Nanobody substitutions against ribosomal protein L29

The target is 50S ribosomal protein L29 from Planctomycetota, possibly a single domain of it.

Target sequence: MNIEITDRERELLLDILRDRLGTLREQIHHARTFRFREMLKDMQQVLKELIEKLDAAGQPTAAAGSRTHGESP

Starting nanobody, numbered sequentially along the chain: QVQLVESGGGLVQPGGSLRLSCAASGFTFSLKAMGWYRQAPGKQRELVARFLAEDITRYADSVKGRFTISGDNAKNTVYLQMNSLKPEDTAVYYCNARFFSYGRGGEVLDYWGQGTQVTVSS

Backbone model:
Amino acid sequence: MNIEITDRERELLLDILRDRLGTLREQIHHARTFRFREMLKDMQQVLKELIEKLDAAGQPTAAAGSRTHGESP
Amino acid sequence: QVQLVESGGGLVQPGGSLRLSCAASGFTFSLKAMGWYRQAPGKQRELVARFLAEDITRYADSVKGRFTISGDNAKNTVYLQMNSLKPEDTAVYYCNARFFSYGRGGEVLDYWGQGTQVTVSS
């Protein structure tokens, strides 16, 4: 299944997923049962793979034109 | 006002080491938004190393095993440790911050430092 997303959508998704990865890490550290912790680790792996996939889809080219503030000459 | 200030560049012999620093200010610093790129004379800017998340990094194949990206959230600083330097590593190295801004309308912001020169010459 293919879906097209914009750079704006991709960056928003990455921000959301990075935040979820952080909270998930905390849940794993405080998980009280082995089964719950393993479920959370499985979810963590899926999140990491999704982040890597979204990042790879948006690899900038050498001629990137999305300059805003702080641009170097 | 956003600022990314690189430092630590210089002239070094092949096989040497350098550590680059990028001090960030003027925005809510997040290590996971940070990366290093480089541009050699006559070539296009290329990825060297970046965070995908706090514990996930991506490296250019040409630097894997030799370069390490790291950071210190308390100091709003990201680092690039460069070991076993080669003449082909000669370039201007740029610090980058790329992230989604939740301001009106939402937008991708992409900030670059002024760069620091690294020269590897025998």
């Amino acid at each position: 299944m293919n879906i097209e997303i914009t750079d704006r959508e991709r960056e928003l998704l990455l921000d959301i997923l990075r935040d979820r990865l952080g909270t998930l890490r905390e849940q794993i550290h405080h998980a009280r049962t082995f089964r719950f912790r393993e479920m959370l680790k499985d979810m963590q792996q899926v999140l990491k793979e999704l982040i890597e996939k979204l990042d790879a889809a948006g690899q900038p080219t050498a001629a990137a034109g999305s300059r805003t503030h702080g641009e170097s000459p | 006002q956003v600022q990314l200030v690189e430092s630590g560049g210089g002239l070094v012999q092949p096989g040497g080491s350098l550590r680059l620093s990028c001090a960030a200010s003027g925005f809510t610093f997040s290590l996971k938004a940070m990366g290093w790129y480089r541009q050699a004379p006559g070539k296009q800017r290329e990825l060297v190393a970046r965070f995908l998340a706090e514990d996930i990094t991506r490296y250019a194949d040409s630097v894997k095993g030799r370069f390490t990206i790291s950071g210190d959230n308390a100091k709003n600083t990201v680092y690039l440790q460069m070991n076993s330097l080669k003449p082909e590593d000669t370039a201007v190295y740029y610090c980058n911050a790329r992230f989604f801004s939740y301001g009106r309308g939402g937008e991708v912001l992409d900030y670059w430092g002024q760069g620091t020169q690294v020269t590897v010459s025998s």

Nothing here is measured: every structure and every effect on binding is a model's prediction.

Q: In the binder's CDR3, F99 grazes target E11, while Y102 rests on target L12 and D15 and hydrogen-bonds to D15. Any binding penalty from F99I with Y102W?

A: None is predicted, and no bonus either, so the starting design remains the parent sequence, the best so far. The pose shifts, I99 has no lasting contact, and binder W112 leaves target R67. W102 keeps the L12 contact and the D15 bond, suggesting that another aromatic hydrogen-bond donor can serve here.

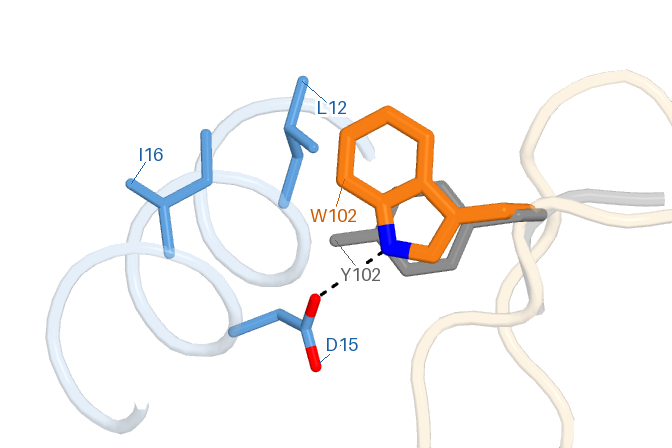
Y102W beside target L12, D15 and I16, with the old side chain gray, the new one orange and target residues blue. The close-ups each come from a single predicted structure, whose polar contacts are dashed; the text follows the consensus of the predictions, so the two can differ.

Q: Binder I56, in CDR2, lies against target K48, and Y102 holds target L12 and D15. How does I56S with Y102K change affinity?

A: It probably lowers it, and no reliable pose emerges. Serine offers less nonpolar surface, and lysine, though opposite in charge to D15, lacks a ring to cover L12. Either could be responsible.

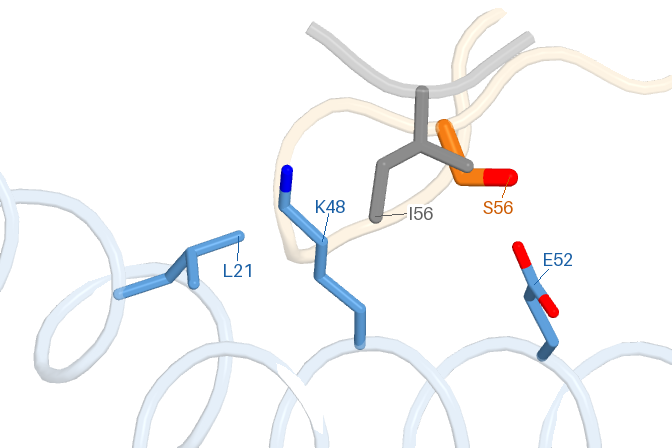
I56S, overlaid on the parent's pose, near target L21, K48 and E52.

Q: Binder R58 (CDR2) pairs with target D55 and touches E52 and A56. In CDR3, R98 pairs with target D7 and E11, and the G106 backbone bonds to target R8. Which way do R58Y, R98K and G106K shift affinity?

A: Likely downward, with the binding mode uncertain. Tyrosine cannot form a salt bridge, lysine has fewer hydrogen-bond donors than arginine, and K106 may put positive charge near target R8.

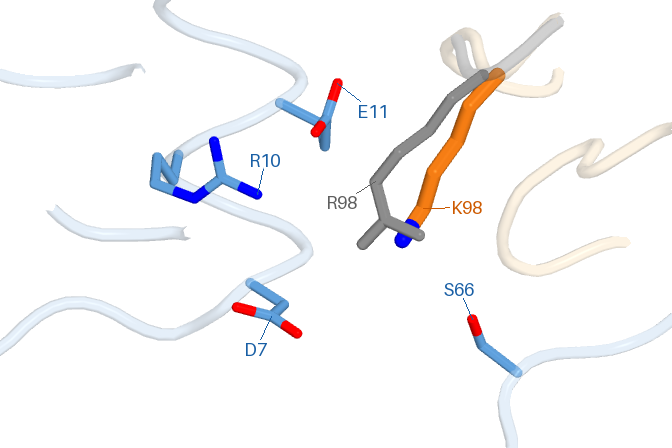
R98K, overlaid on the parent's pose, near target D7, R10 and E11.

Q: Binder R98 forms salt bridges to target D7 and E11, and the backbone of CDR3's G105 bonds to target R8. Would an R98S, G105P mutant outcompete the parent sequence?

A: No, it is predicted to lose, and it cannot be placed with confidence. Serine gives up the charge pairing, and proline may restrict a loop shape that glycine allows.

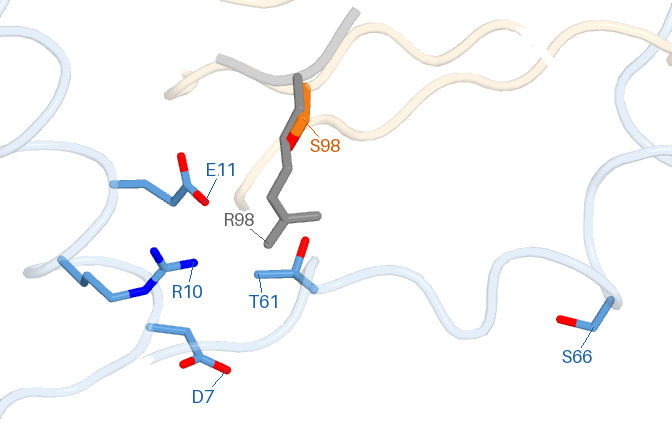
R98S near target D7, R10 and E11.

Q: Binder S30 (CDR1) has no stable contact, and A53 (CDR2) only brushes target R18 and L21. Could you say whether S30R with A53D is favourable for binding?

A: Yes, strongly favourable in the prediction, and this mutant becomes the parent sequence. D53 sits against target L21 and forms a salt bridge with R25, whereas R30 just grazes target R18. As the pose shifts, binder L31 gains a backbone bond to R18, binder L52 trades target E52 for I51, and binder D55 reaches target K48. Binder K32 and R50 ease away from R18, possibly relieving repulsion. The new salt bridge is a plausible cause, though both substitutions arrive together.

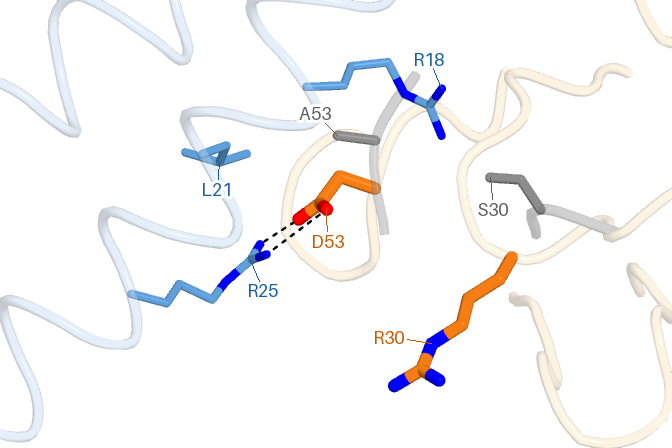
A53D and S30R near target R18, L21 and R25.

Q: Binder D53 now contacts target L21 and R25, and the G106 backbone bonds to target R8. Any binding penalty from D53S with G106S?

A: Yes, a predicted penalty. S53 loses the R25 salt bridge and scarcely reaches L21, while neither S106 nor G105 holds R8. Binder D55 also loses its pairing with target K48, though binder Y37 gains target P60. This fits a role for the acid at 53, but the CDR3 losses could matter too.

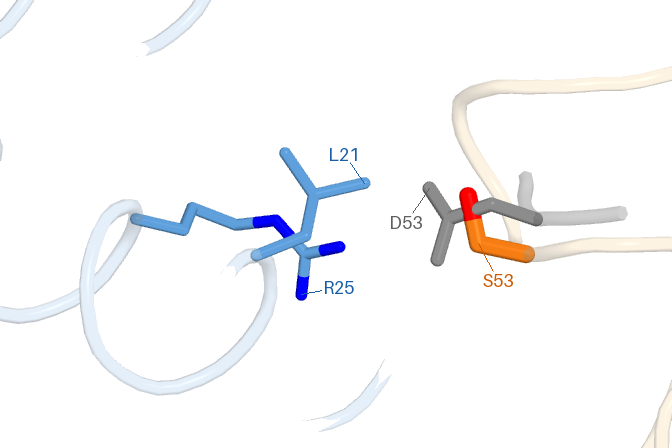
D53S near target L21 and R25.

Q: Binder A33 (CDR1) skims target R18. L52 (CDR2) bonds to R18 through its backbone and nestles against target I51 and D55, while I56 covers target K48, I51 and E52. How do A33W, L52M and I56E change affinity?

A: They probably lower it sharply, leaving no dependable pose. Tryptophan may crowd R18, methionine may fit less snugly, and glutamate may be repelled by target E52.

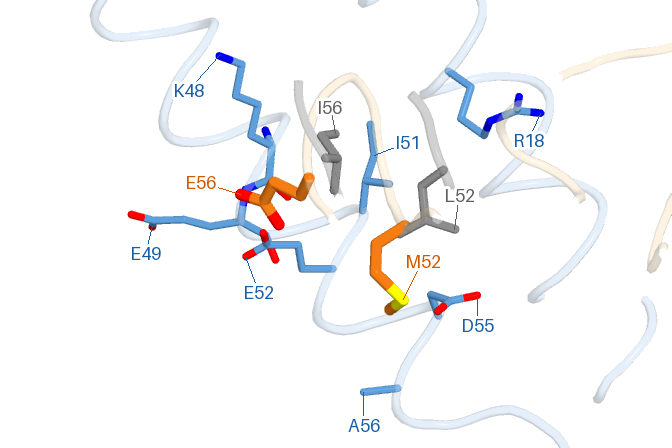
L52M and I56E, overlaid on the parent's pose, near target R18, K48, I51 and E52.

Q: Binder R58 contacts target D55 and A56, F100 (CDR3) lies across target R8, E11 and L12, and G106 bonds to R8. Predict the direction in which R58N, F100R and G106L shift affinity.

A: Likely steeply downward, and the model settles on no pose. Asparagine drops the salt bridge to target D55, arginine replaces a nonpolar ring with a charge beside R8, and leucine may strain the loop.

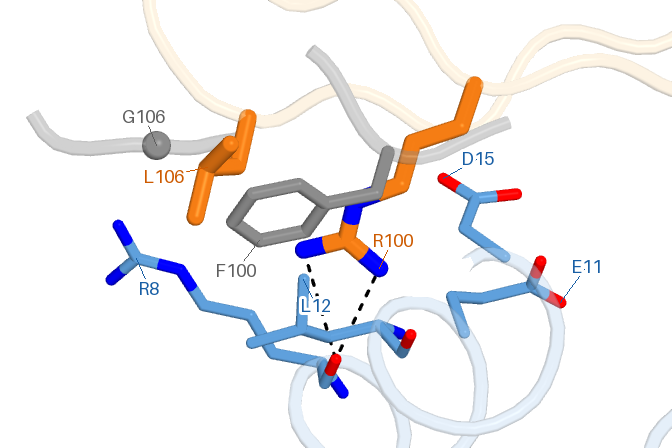
F100R and G106L near target R8, E11 and L12.

Q: Binder K32 (CDR1) grazes target R18, I56 covers target K48, I51 and E52, and D110 (CDR3) brushes target E71. Would a K32P, I56V, D110A mutant outcompete the parent sequence?

A: Yes, plausibly it would, and it becomes the new parent sequence. V56 keeps K48 and E52, while P32 and A110 only skim target R18 and T68, respectively. Binder Y37, R45 and E54 gain packing against target P60, P73 and R25, although the bonds from binder D55 to target K48 and from G106 to R8 disappear. Removing like charges near R18 and E71 may help, but no substitution can be credited alone.

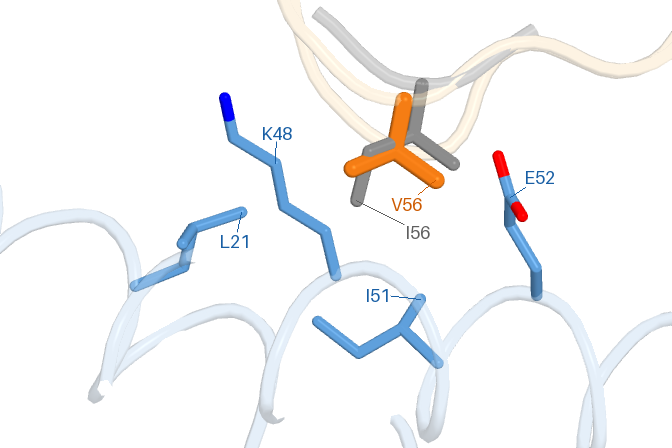
I56V near target K48, I51 and E52.

Q: Binder A33 now sits against target R18, and V56 against target K48 and E52. Could you say whether A33V with V56S is favourable for binding?

A: No, it is predicted to be very unfavourable, with no trustworthy pose. There may be little room beside R18, and serine again strips nonpolar surface from binder position 56.

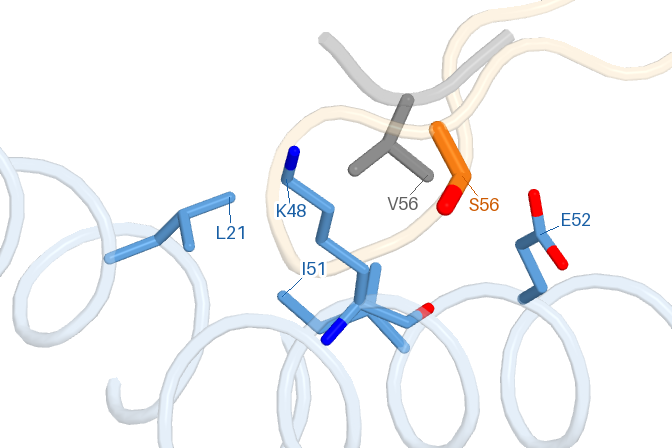
V56S, overlaid on the parent's pose, near target K48, I51 and E52.

Q: Binder L52 touches target R18, I51 and D55, F99 grazes target E11, and F100 spans target R8, E11 and L12. Any binding penalty from L52F, F99Y and F100L?

A: Yes, a large predicted penalty, and the pose is unresolved. Phenylalanine may be too bulky beside I51, while leucine may cover less of the helix carrying L12.

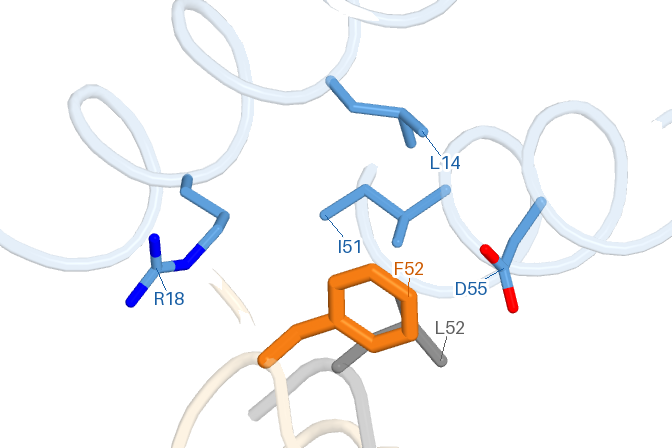
L52F near target L14, R18, I51 and D55.

Q: Binder R30 lies near the like-charged target R18, V56 rests on target K48 and E52, and G105 bonds to target R8. How do R30Y, V56R and G105P change affinity?

A: They probably reduce it greatly, and no convincing complex forms. Any relief from removing R30's charge may be outweighed by arginine beside K48 or by proline stiffening CDR3.

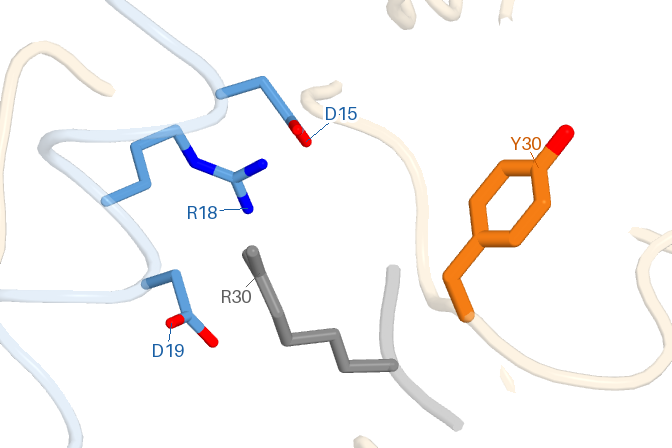
R30Y, overlaid on the parent's pose, near target D15, R18 and D19.

Q: Binder V56 contacts target K48 and E52, T57 (CDR2) brushes E52, and V108 (CDR3) leans on target R8 and E11. Which way do V56Q, T57F and V108R shift affinity?

A: Likely far downward, with the placement uncertain. Both valines give way to long polar side chains, and R108 could repel R8. The light contact at 57 says little about phenylalanine's part.

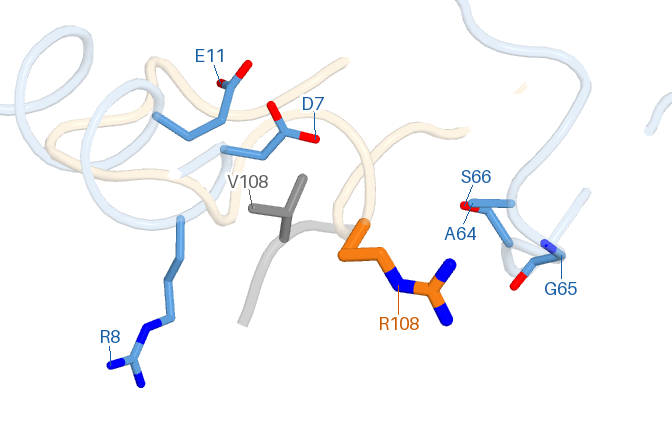
V108R, overlaid on the parent's pose, near target D7, R8 and E11.

Q: Binder D55 (CDR2) pairs with target R25 and touches K48, F99 skims target E11, and Y102 holds target L12 and D15. Would a D55N, F99Y, Y102E mutant outcompete the parent sequence?

A: No, it is expected to lose heavily and has no reliable pose. Asparagine removes a charge facing R25, and glutamate would set one acid against another at D15.

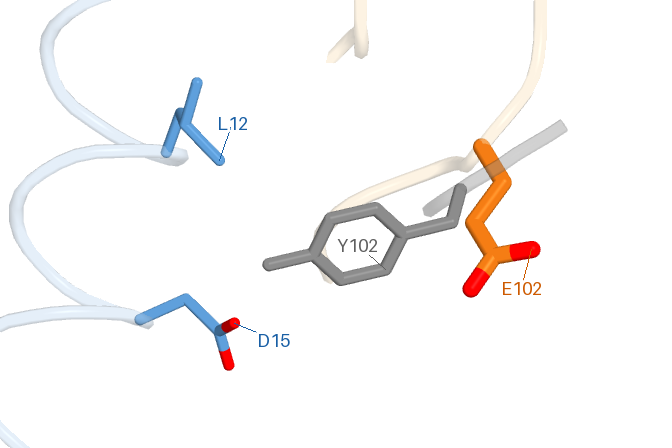
Y102E, overlaid on the parent's pose, near target L12 and D15.

Q: Binder P32 grazes target R18, while F100 and Y102 together cover target R8, E11, L12 and D15. Could you say whether P32K, F100Y and Y102L are favourable for binding?

A: No, the prediction is strongly unfavourable, without a clear binding mode. Lysine restores positive charge near R18, tyrosine adds a hydroxyl that may not fit, and leucine's side chain cannot hydrogen-bond to D15.

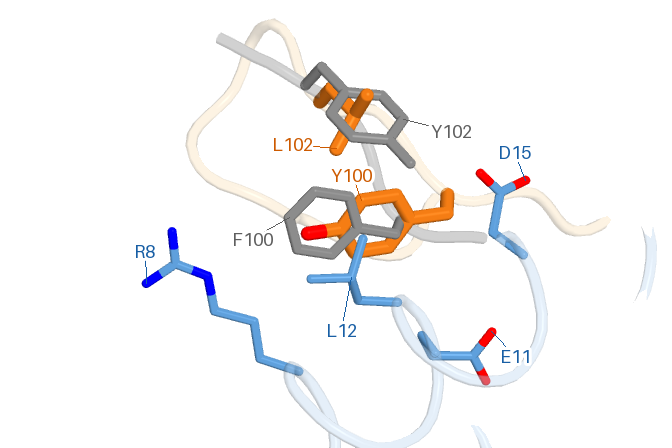
F100Y and Y102L near target R8, E11, L12 and D15.

Q: Binder R98, close to target R10, pairs with target E11 and bonds to the Q59 backbone, while Y111 (CDR3) has no persistent contact. Any binding penalty from R98H with Y111D?

A: Yes, a severe one is predicted, and the pose is in doubt. Histidine, shorter and mostly neutral, probably cannot replace the salt bridge. Contacts do not explain any effect of Y111D.

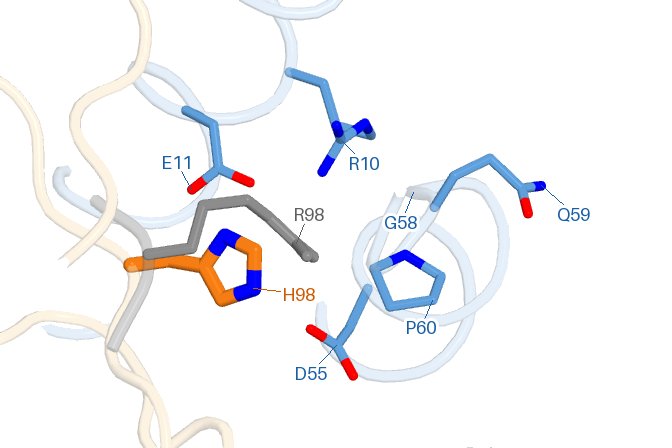
R98H, overlaid on the parent's pose, near target R10, E11 and Q59.

Q: Binder L52 and R58 both touch target D55, R58 through a salt bridge, and Y102 hydrogen-bonds to target D15. How do L52F, R58V and Y102F change affinity?

A: They probably lower it a great deal, with no credible pose. Valine lacks the charge for target D55, F102 lacks the hydroxyl for D15, and F52 may again be too large.

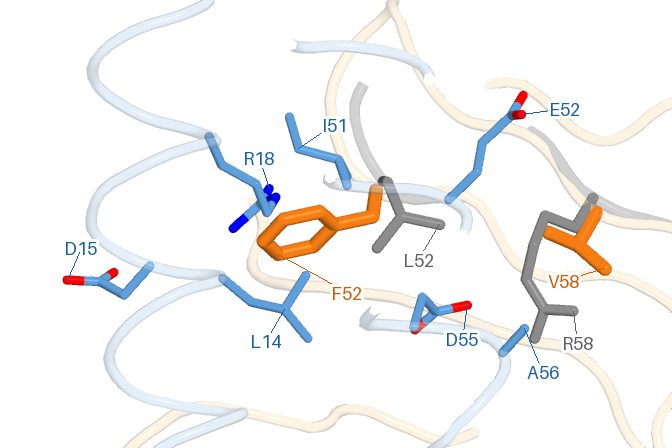
L52F and R58V, overlaid on the parent's pose, near target R18, I51, D55 and A56.

The best design carries S30R, K32P, A53D, I56V and D110A. It is predicted to bind far better than the start, with moderate confidence in its interface.

Final sequence: QVQLVESGGGLVQPGGSLRLSCAASGFTFRLPAMGWYRQAPGKQRELVARFLDEDVTRYADSVKGRFTISGDNAKNTVYLQMNSLKPEDTAVYYCNARFFSYGRGGEVLAYWGQGTQVTVSS

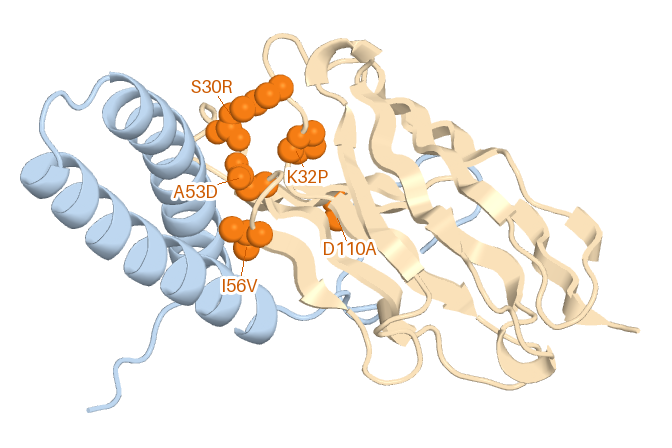
The final complex, with the target pale blue, the binder pale orange and side chains that differ from the start as orange spheres.

In CDR2, the predictions favor acids at binder 53, 54 and 55 around target R25, leucine at 52 against target I51, and a branched nonpolar residue at 56 against target K48 and E52. Binder arginines at 50 and 58 pair with target D55, and a small residue at 33 sits by target R18.

In CDR3, they favor arginine at 98 for target E11, phenylalanine at 100 and valine at 108 over target R8 and E11, and tyrosine or tryptophan at 102 for target L12 and D15. Glycines at 105 and 106 seem worth keeping.

They disfavor breaking these salt bridges, adding bulk at binder 33 or 52, placing polar side chains at 56, and losing the aromatic donor at 102. Because every mutant combines substitutions, each preference remains an inference.